Reading a two-helix minibinder against an Hpt protein, mutation by mutation

The surface in question is a patch on a helical protein, the Hpt protein from Sediminispirochaeta (the chain shown may be one domain of it). The patch mixes greasy side chains with charged ones, and a 69-residue minibinder covers it with two helices. Every verdict below is a structure prediction model's opinion of the interface; nothing here was measured at the bench.

Target sequence: MRCMETIIHFDAAESALRLDRETLLMLLDAFFSTREDYIKPIKGAIESRDAEALRSEAHRLKGAANNLRVTKIGTLAQTLEKSSSDADPSLLLSTLEQIEVSFSAGEKELSVLKSEV

Starting binder sequence: NDVEEKIEEIIKEFYKFAFKIIKKFAKRIREEGEDDGEAEEDIIEELIYLLAIIVKFVIRKIKKLLKKQ

Folding the sequences together gives this model.
């Protein structure tokens, strides 16, 4: 394993949102457990070449991710949002794959955070 | 019955976390946002995104519960 990029910037989120640990963990759990509600519409929009739908869904994911300081996913979502009209579908799908990997990595981080009481 | 009890549990969990979030954000608005309209708007926007996450999560839990019927 080379440099591991942190998916969940937990201390930053706790400081910025001023929420207790239990509440922040619940929010993160809600975000990660509903990943398909972001991924499916984004994938569908890319496959149907619907740039407006892609932009809208990517914007929604960006907002949720950045608010929770899951900034890798937020940055990737911004890439999709800004590239929605111009990018080749294969590049858009590659970016979505990176989002899926980041969701999976973040879920592992969340599991560790929950176990640390 | 069973479904009603499970829905009540979901609603109680929603109240618990939503109340904590709204209370903290109300305090932040009073402390950071009263004389700075951009700060206030940013704090409100954050609140809206967080509440939307909780609402989506609650809707998903209710949908799963109803499909088990």
């Amino acid at each position: 394993m080379r440099c591991m990029e942190t998916i969940i910037h937990f201390d930053a989120a706790e400081s910025a949102l001023r929420l207790d640990r239990e509440t922040l963990l619940m929010l993160l759990d809600a975000f990660f457990s509903t990943r398909e509600d972001y991924i499916k519409p984004i994938k569908g929009a890319i496959e149907s070449r619907d740039a407006e739908a892609l932009r809208s869904e990517a914007h929604r994911l960006k907002g949720a991710a950045n608010n929770l300081r899951v900034t890798k996913i937020g940055t990737l979502a911004q890439t999709l949002e800004k590239s929605s009209s111009d990018a080749d579908p294969s590049l858009l799908l590659s970016t979505l794959e990176q989002i899926e990997v980041s969701f999976s990595a973040g879920e592992k981080e969340l599991s560790v955070l929950k176990s640390e009481v | 019955n069973d479904v009603e009890e499970k829905i009540e549990e979901i609603i109680k969990e929603f109240y618990k976390f939503a109340f904590k979030i709204i209370k903290k954000f109300a305090k932040r608005i009073r402390e950071e946002g009263e004389d700075d309209g951009e700060a206030e708007e940013d704090i409100i926007e954050e609140l809206i995104y967080l509440l939307a996450i909780i609402v989506k999560f609650v809707i998903r839990k209710i949908k799963k519960l109803l499909k088990k019927q």

In the starting model, the binder's first helix handles most of the charge. Binder K16 and K20 form salt bridges with target E22, K20 also pairs with target D20, and binder E31 and E32 pair with target R18. F17 and I21 on the same helix sit against target residues including T23, M26 and L27, while K24 and R28 lie against R18. The second helix is greasier: L50, I53, I54 and F57 cover target residues such as L27, A30, F31 and L68. Around them, binder E46 and Y49 rest on target N67, K56 lies along target D37, and binder R60 forms a salt bridge with D37.

1. The first candidate carried Y49->T, in the second helix. It is expected to be a stronger binder than the starting design, and became the current lead. Y49 had rested on target G63 and N67; T49 sat against target A64 instead. A plausible reading is that a small side chain suits a stretch of target helix lined with small residues better than a bulky ring does.

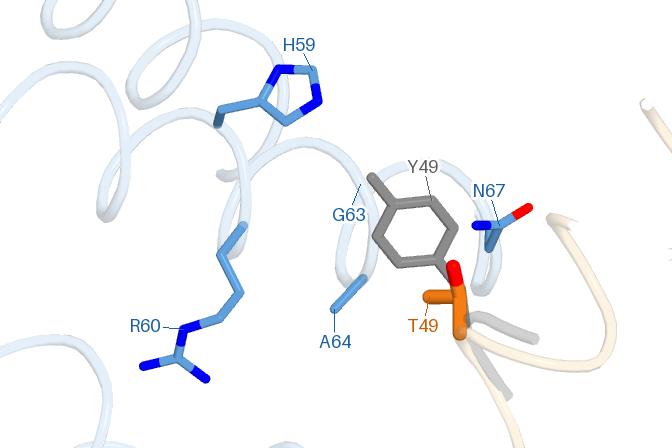
Close-up of Y49->T near target G63, A64 and N67, with the old side chain in gray, the new one in orange and the target's residues in blue. The close-ups each come from a single predicted structure, whose polar contacts are dashed; the text goes by what most predictions agree on, which may be fewer bonds.

2. Next came K20->R, in the first helix. Predicted affinity decreased, so the current lead stayed. K20 had made salt bridges with target D20 and E22. R20 kept the positive charge but made neither, settling for a hydrogen bond to target T23 and contact with it. Binder K16 also lost its salt bridge with E22. The likely cost was the lost charge pairing, which the new contacts with T23 did not make up for.

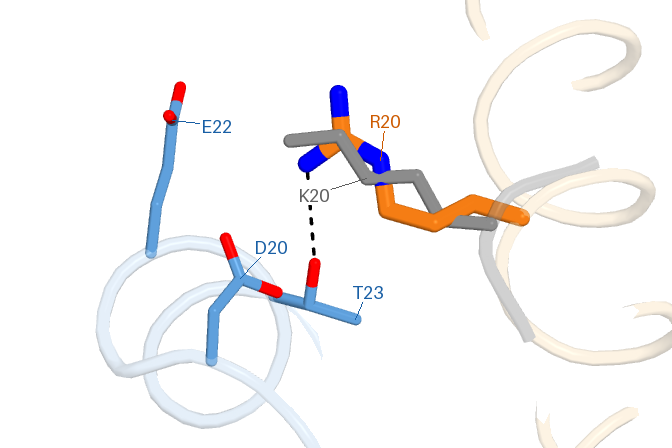
Close-up of K20->R with target D20, E22 and T23.

3. K56->L was then tried in the second helix. The model expected about the same affinity, and the mutation was not carried forward. K56 had lain against target D37 with its positive charge uncomfortably near target R60. L56 removed that repulsion but made only glancing contact with target T34, D37, Y38 and R60. Perhaps the relief and the looser fit cancelled out.

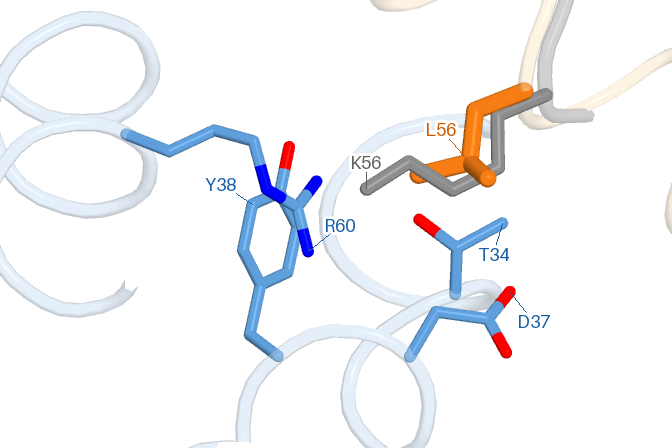
Close-up of K56->L with target T34, D37, Y38 and R60.

4. This candidate combined F17->H + E46->T + V55->L. By the model it is more likely to bind than the current lead, and it took over that role. H17 kept contact with target E22 and M26 but not T23. T46 swapped packing on target L17 and N67 for a hydrogen bond to N67. Position 55 had no steady target contact before or after. Some neighbors lost ground, including the salt bridge between binder E31 and target R18. Polar side chains may suit these edges, but the three mutations cannot be separated.

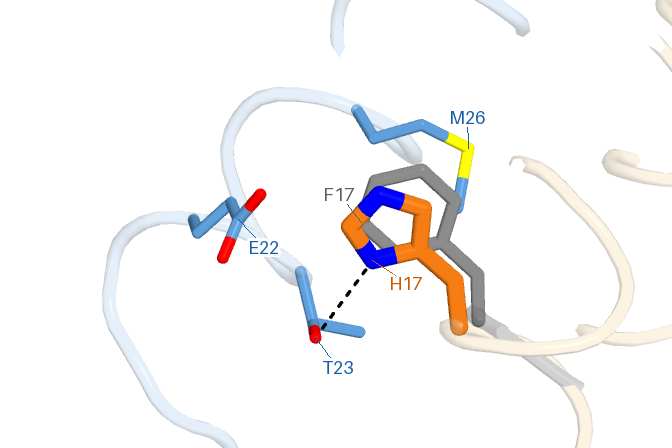
Close-up of F17->H with target E22, T23 and M26.

5. L50->V + K56->I changed two positions in the second helix. The pair is expected to reduce affinity, and the current lead held. V50 still touched target L27, as L50 had. I56 kept contact with target D37 and added T34, and binder R60 also packed on D37. On paper little was lost, so the contacts don't explain the drop. Valine's smaller size could have left the greasy patch less well filled.

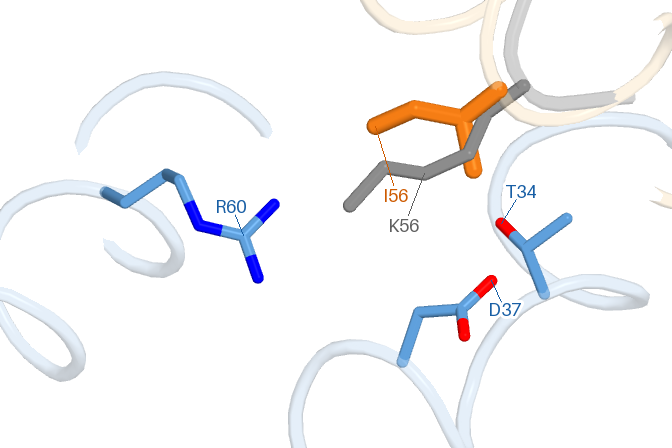
Close-up of K56->I with target T34, D37 and R60.

6. E32->Q + I54->Y touched one position in each helix. It is expected to be a weaker binder than the current lead, which stayed in place. Q32 lost the salt bridge that E32 had made with target R18. Y54 still met target M26 but no longer L27, although binder L50 gained contact with target L17 and L68. A neutral glutamine cannot form a salt bridge, which may account for part of the loss; the share due to Y54 is unknown.

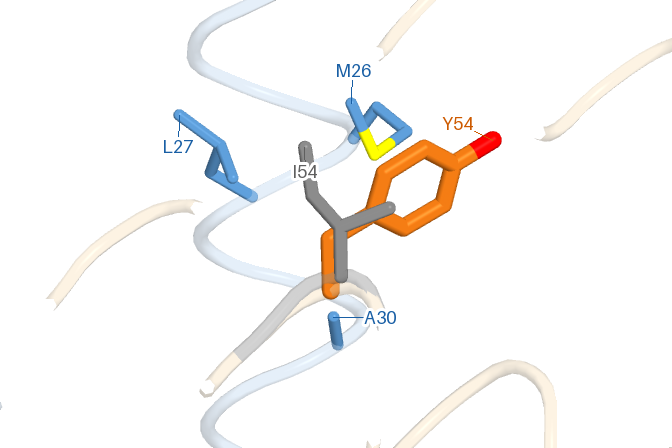
Close-up of I54->Y with target M26, L27 and A30.

7. The next candidate joined F25->L + L50->F + K56->I. Predicted affinity fell sharply, and the current lead was kept. F50 reached more of the target than L50 had, adding N67 and L68 to L27. F25 had only grazed target L17, and L25 had no steady contact at all. Meanwhile binder K20 lost its salt bridge with target E22, R28 came away from R18, and I53 came away from A64. The larger ring at 50 may have crowded its surroundings, though the trio doesn't isolate it.

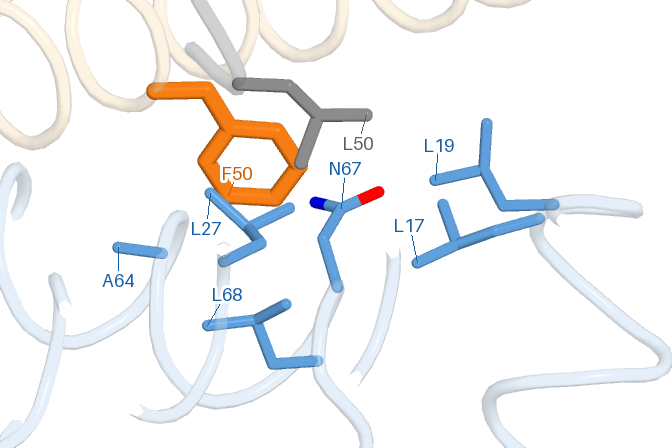
Close-up of L50->F with target L17, L19, L27, A64, N67 and L68.

8. H17->V + R28->I + T49->S were made together. The model rated this candidate much less likely to bind, and the current lead was unchanged. V17 kept target M26 but lost E22. I28 still packed on target R18, now without a like charge beside it. S49 exchanged its contact with target A64 for a hydrogen bond to N67, and binder I54 lost M26. Greasy valine is probably a poorer neighbor than histidine for charged E22, but no single mutation can be blamed.

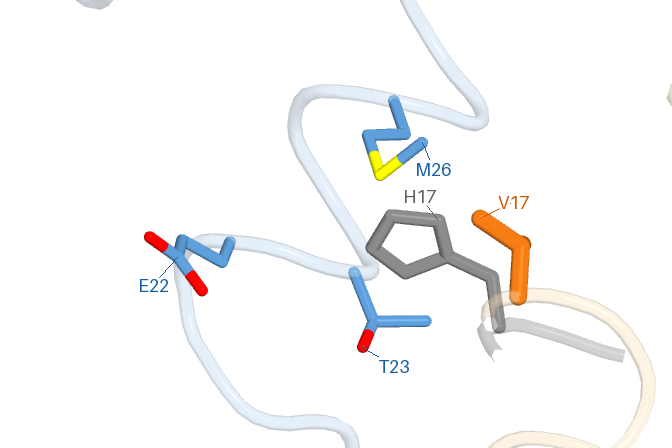
Close-up of H17->V with target E22, T23 and M26.

9. K16->M + R28->G + E32->D altered three charged positions of the first helix. It is expected to be a far weaker binder, so the current lead remained. K16 had a salt bridge with target E22, and E32 had one with target R18; M16 and D32 had no steady target contact. Nor did G28, where R28 had packed on R18. Losing two charge pairs at once is the natural suspect, since methionine carries no charge and aspartate is shorter than glutamate.

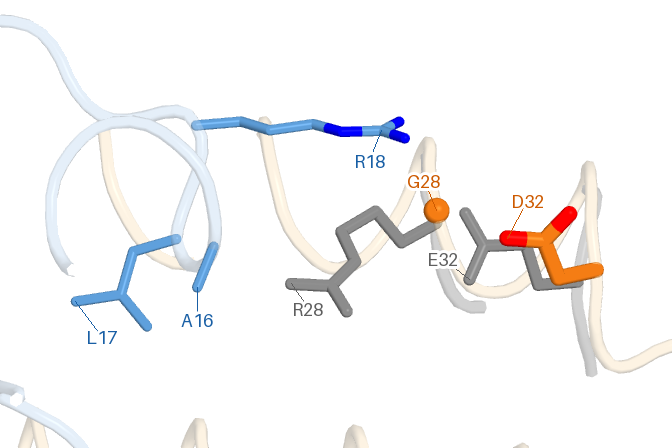
Close-up of R28->G and E32->D with target A16, L17 and R18.

10. K56->L came round again, this time on the lead that already carried H17, T46 and L55. Predicted affinity increased, and this candidate became the current lead. Here L56 packed firmly on target T34, D37 and Y38, where K56 had met only D37, and binder L50 also gained target L17. The same mutation had made only glancing contact in the earlier background. An uncharged, greasy side chain seems to pay off here when it actually settles against the target.

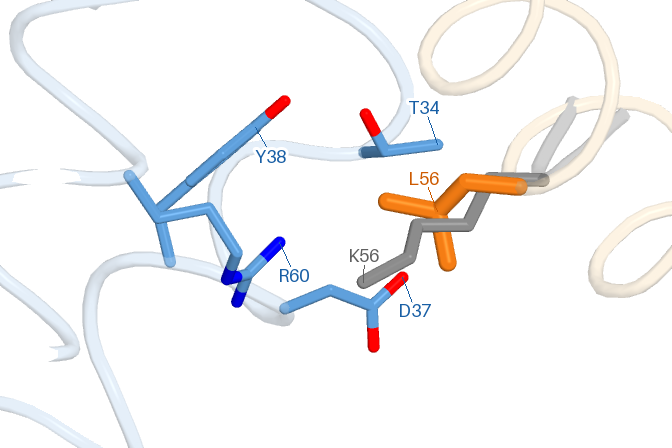
Close-up of K56->L, in the later background, with target T34, D37, Y38 and R60.

11. K20->R + F25->L followed, both in the first helix. The pair is less likely to bind, by the model, and was not carried forward. R20 kept the salt bridge with target E22 but lost the one with D20, along with a hydrogen bond to T23. L25 only brushed target L17, where F25 had brushed both L17 and L19, and binder L50 lost L17. The smaller side chain at 25 may cover this edge less well.

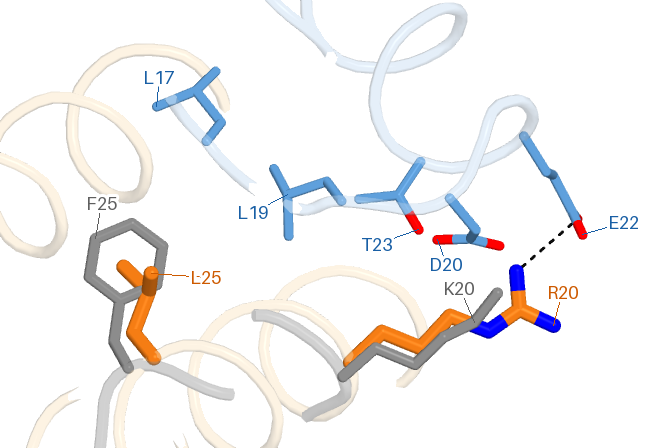
Close-up of K20->R and F25->L with target L17, L19, D20, E22 and T23.

12. K20->R was then tested alone on the same lead. Predicted affinity barely moved, and the current lead stayed as it was. R20 again held target E22 while giving up D20 and the hydrogen bond to T23. Keeping a positive charge paired with E22 may be enough to hold level here, unlike in the early background, where arginine lost both acidic partners.

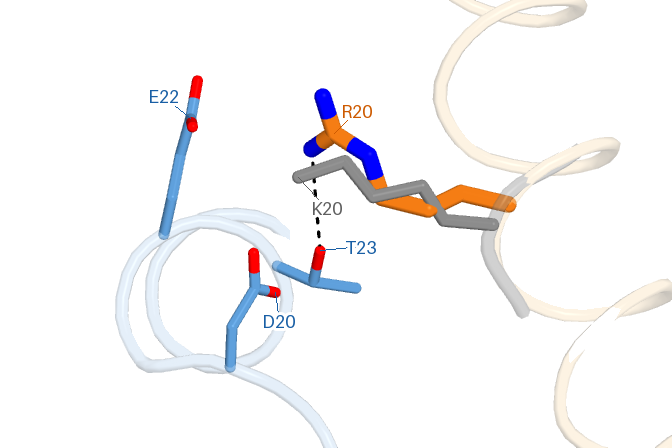
Close-up of K20->R, in the later background, with target D20, E22 and T23.

13. N1->P + K6->Q + R28->Q combined a mutation in the leading loop with two in the first helix. It is expected to reduce affinity, and the current lead was retained. Positions 1 and 6 had no steady target contact either way. R28 had packed on target R18 despite the matching charge, whereas Q28 only skimmed it. Glutamine's shorter side chain may simply offer less contact, though the other two mutations can't be ruled out.

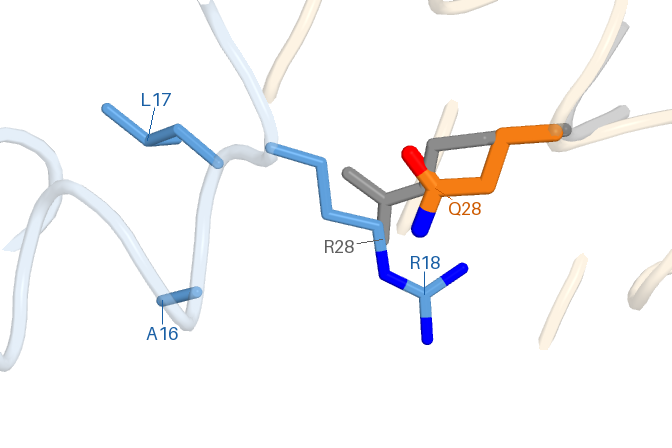
Close-up of R28->Q with target A16, L17 and R18.

14. K20->R + K24->E changed two first-helix lysines. The model saw no real change in affinity, and neither mutation was kept. R20 held salt bridges with both target D20 and E22. E24 packed on target R18 and L19, where K24 had touched only L19. A negative charge beside R18 should be agreeable, but the extra contact brought no visible gain in this pairing.

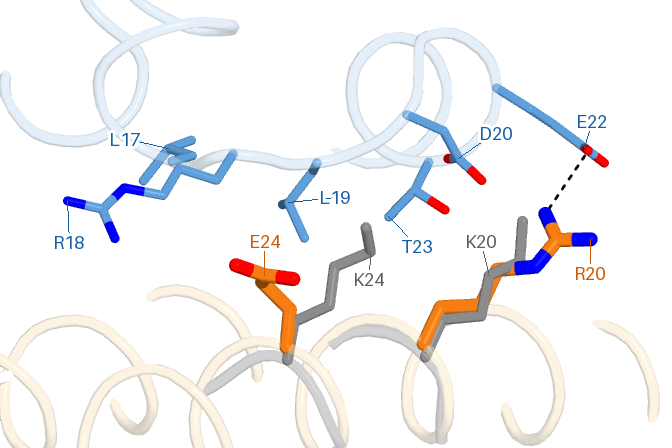
Close-up of K20->R and K24->E with target L17, R18, L19, D20, E22 and T23.

15. K24->E + F57->W put one mutation in each helix. It is expected to enhance affinity, and became the current lead. E24 again covered target R18 and L19. W57 kept target A30 and gained M26 while letting go of S33 and T34. Binder H17 picked up a hydrogen bond to target T23 as K20 lost its own. Tryptophan's large aromatic surface may suit greasy M26 and A30, but K24->E was present too, so the credit stays shared.

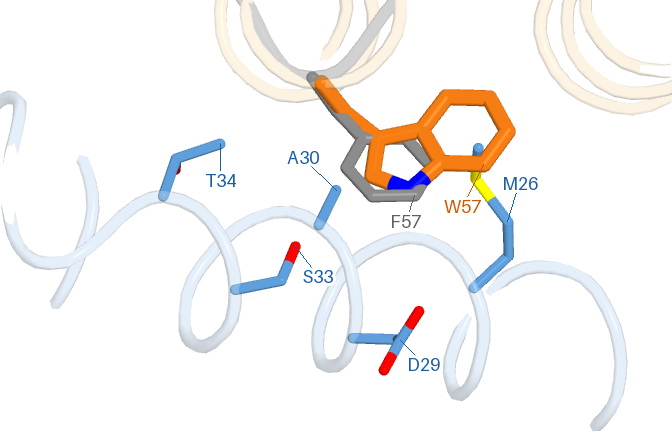
Close-up of F57->W with target M26, D29, A30, S33 and T34.

16. E13->G + E24->R + F25->K all fell in the first helix. Predicted affinity dropped heavily, and the current lead stood. The model could not settle on a trustworthy placement for this candidate, so there are no new contacts to compare. Beforehand, E24 had packed on target R18 and L19, while E13 and F25 had only light contact with M26 and L17. Putting a charged lysine next to greasy L17 is one plausible problem among several.

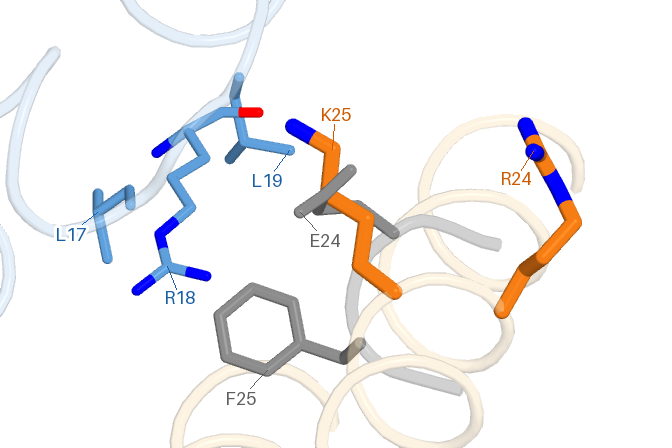
Close-up of E24->R and F25->K near target L17, R18 and L19, with the variant laid onto the earlier design's pose.

17. F19->R + K20->R + L65->I was the next combination. It is expected to be a weaker binder, and the current lead did not change. R20 preserved both salt bridges, with target D20 and E22. Positions 19 and 65 had no steady target contact before or after. The one recorded loss was binder W57 coming away from target M26, which may matter given the greasy surface involved. Beyond that, the contacts don't explain the result.

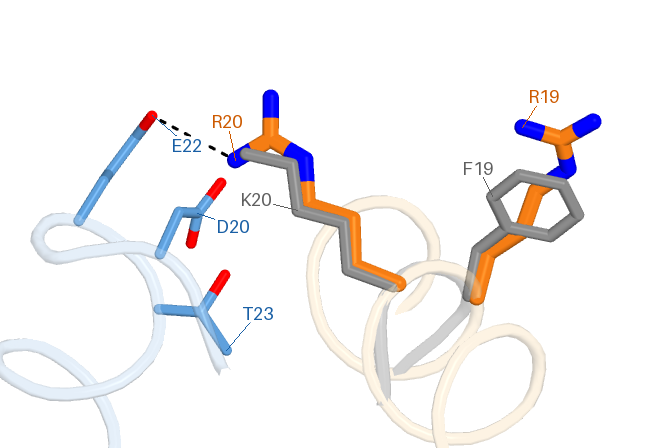
Close-up of K20->R and F19->R with target D20, E22 and T23.

18. L50->V was tried by itself in the second helix. By the model it is far less likely to bind, and it was dropped. L50 had packed on target L17 and L27; V50 kept only L27, and new contact between binder T46 and target N67 did not compensate. With nothing else mutated, the drop belongs to this position. Valine is smaller than leucine and probably leaves part of the greasy patch uncovered.

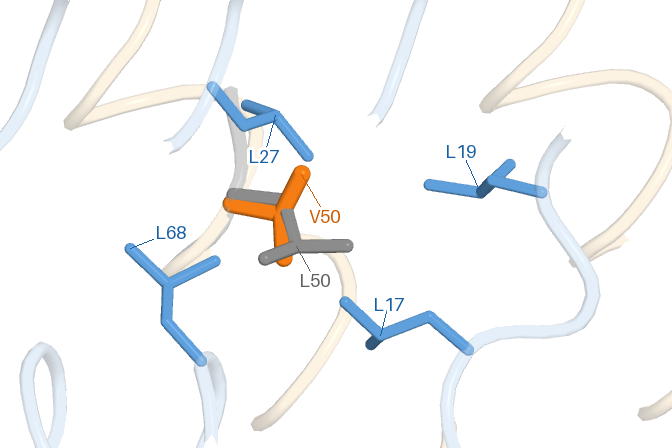
Close-up of L50->V with target L17, L19, L27 and L68.

19. I53->V made a similar trim one helical turn or so further on. Predicted affinity was about level, and the current lead was left in place. V53 kept target L27, A30 and F31 but lost A64 and L68. Binder L50 gained L68 and T46 gained N67. Those neighboring contacts may have offset the smaller side chain.

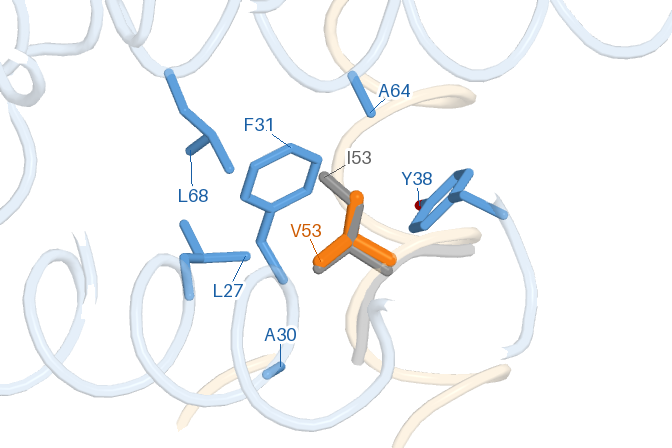
Close-up of I53->V with target L27, A30, F31, Y38, A64 and L68.

The best design overall was therefore candidate 15, which carries F17->H, K24->E, E46->T, Y49->T, V55->L, K56->L and F57->W relative to the start. It is expected to be a much stronger binder than the starting design.

Final binder sequence: NDVEEKIEEIIKEFYKHAFKIIKEFAKRIREEGEDDGEAEEDIIETLITLLAIILLWVIRKIKKLLKKQ

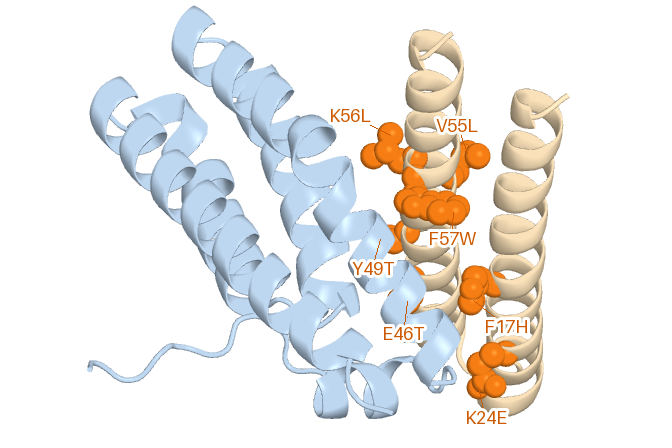
The whole final complex, with the target in pale blue, the binder in pale orange, and the side chains that differ from the start as orange spheres.

What does this target want from a binder? The predictions favor a charged first helix and a mostly greasy second one. On the first helix, a positive side chain at 20 should stay paired with target E22, and with D20 where possible; lysine is the safe choice, and arginine held level when it kept such a pairing. K16 facing E22 and E32 facing R18 look worth keeping, though they were lost only alongside other mutations. R28 also looks worth keeping despite its like charge near R18, since isoleucine, glycine and glutamine all appeared in weaker candidates, never alone. Histidine at 17 and glutamate at 24 belong to the best design, but neither was tested by itself.

On the second helix, position 50 gives the clearest lesson: leucine is favored, valine alone was costly, and phenylalanine did badly in company. Position 53 accepts isoleucine or valine. I54 covers target M26 and L27, and a small threonine at 49 is favored over tyrosine. Leucine at 56 helps when it packs on T34 and D37, and tryptophan at 57 is promising over M26 and A30. Binder R60, paired with target D37, was never varied.

The things to avoid are breaking the salt bridges to E22 and R18, trimming L50, and replacing F25, since leucine and lysine there both appeared only in weaker candidates. Contact alone is a poor guide, too: F50 touched more of the target than leucine did, yet its candidate was predicted to bind much more weakly.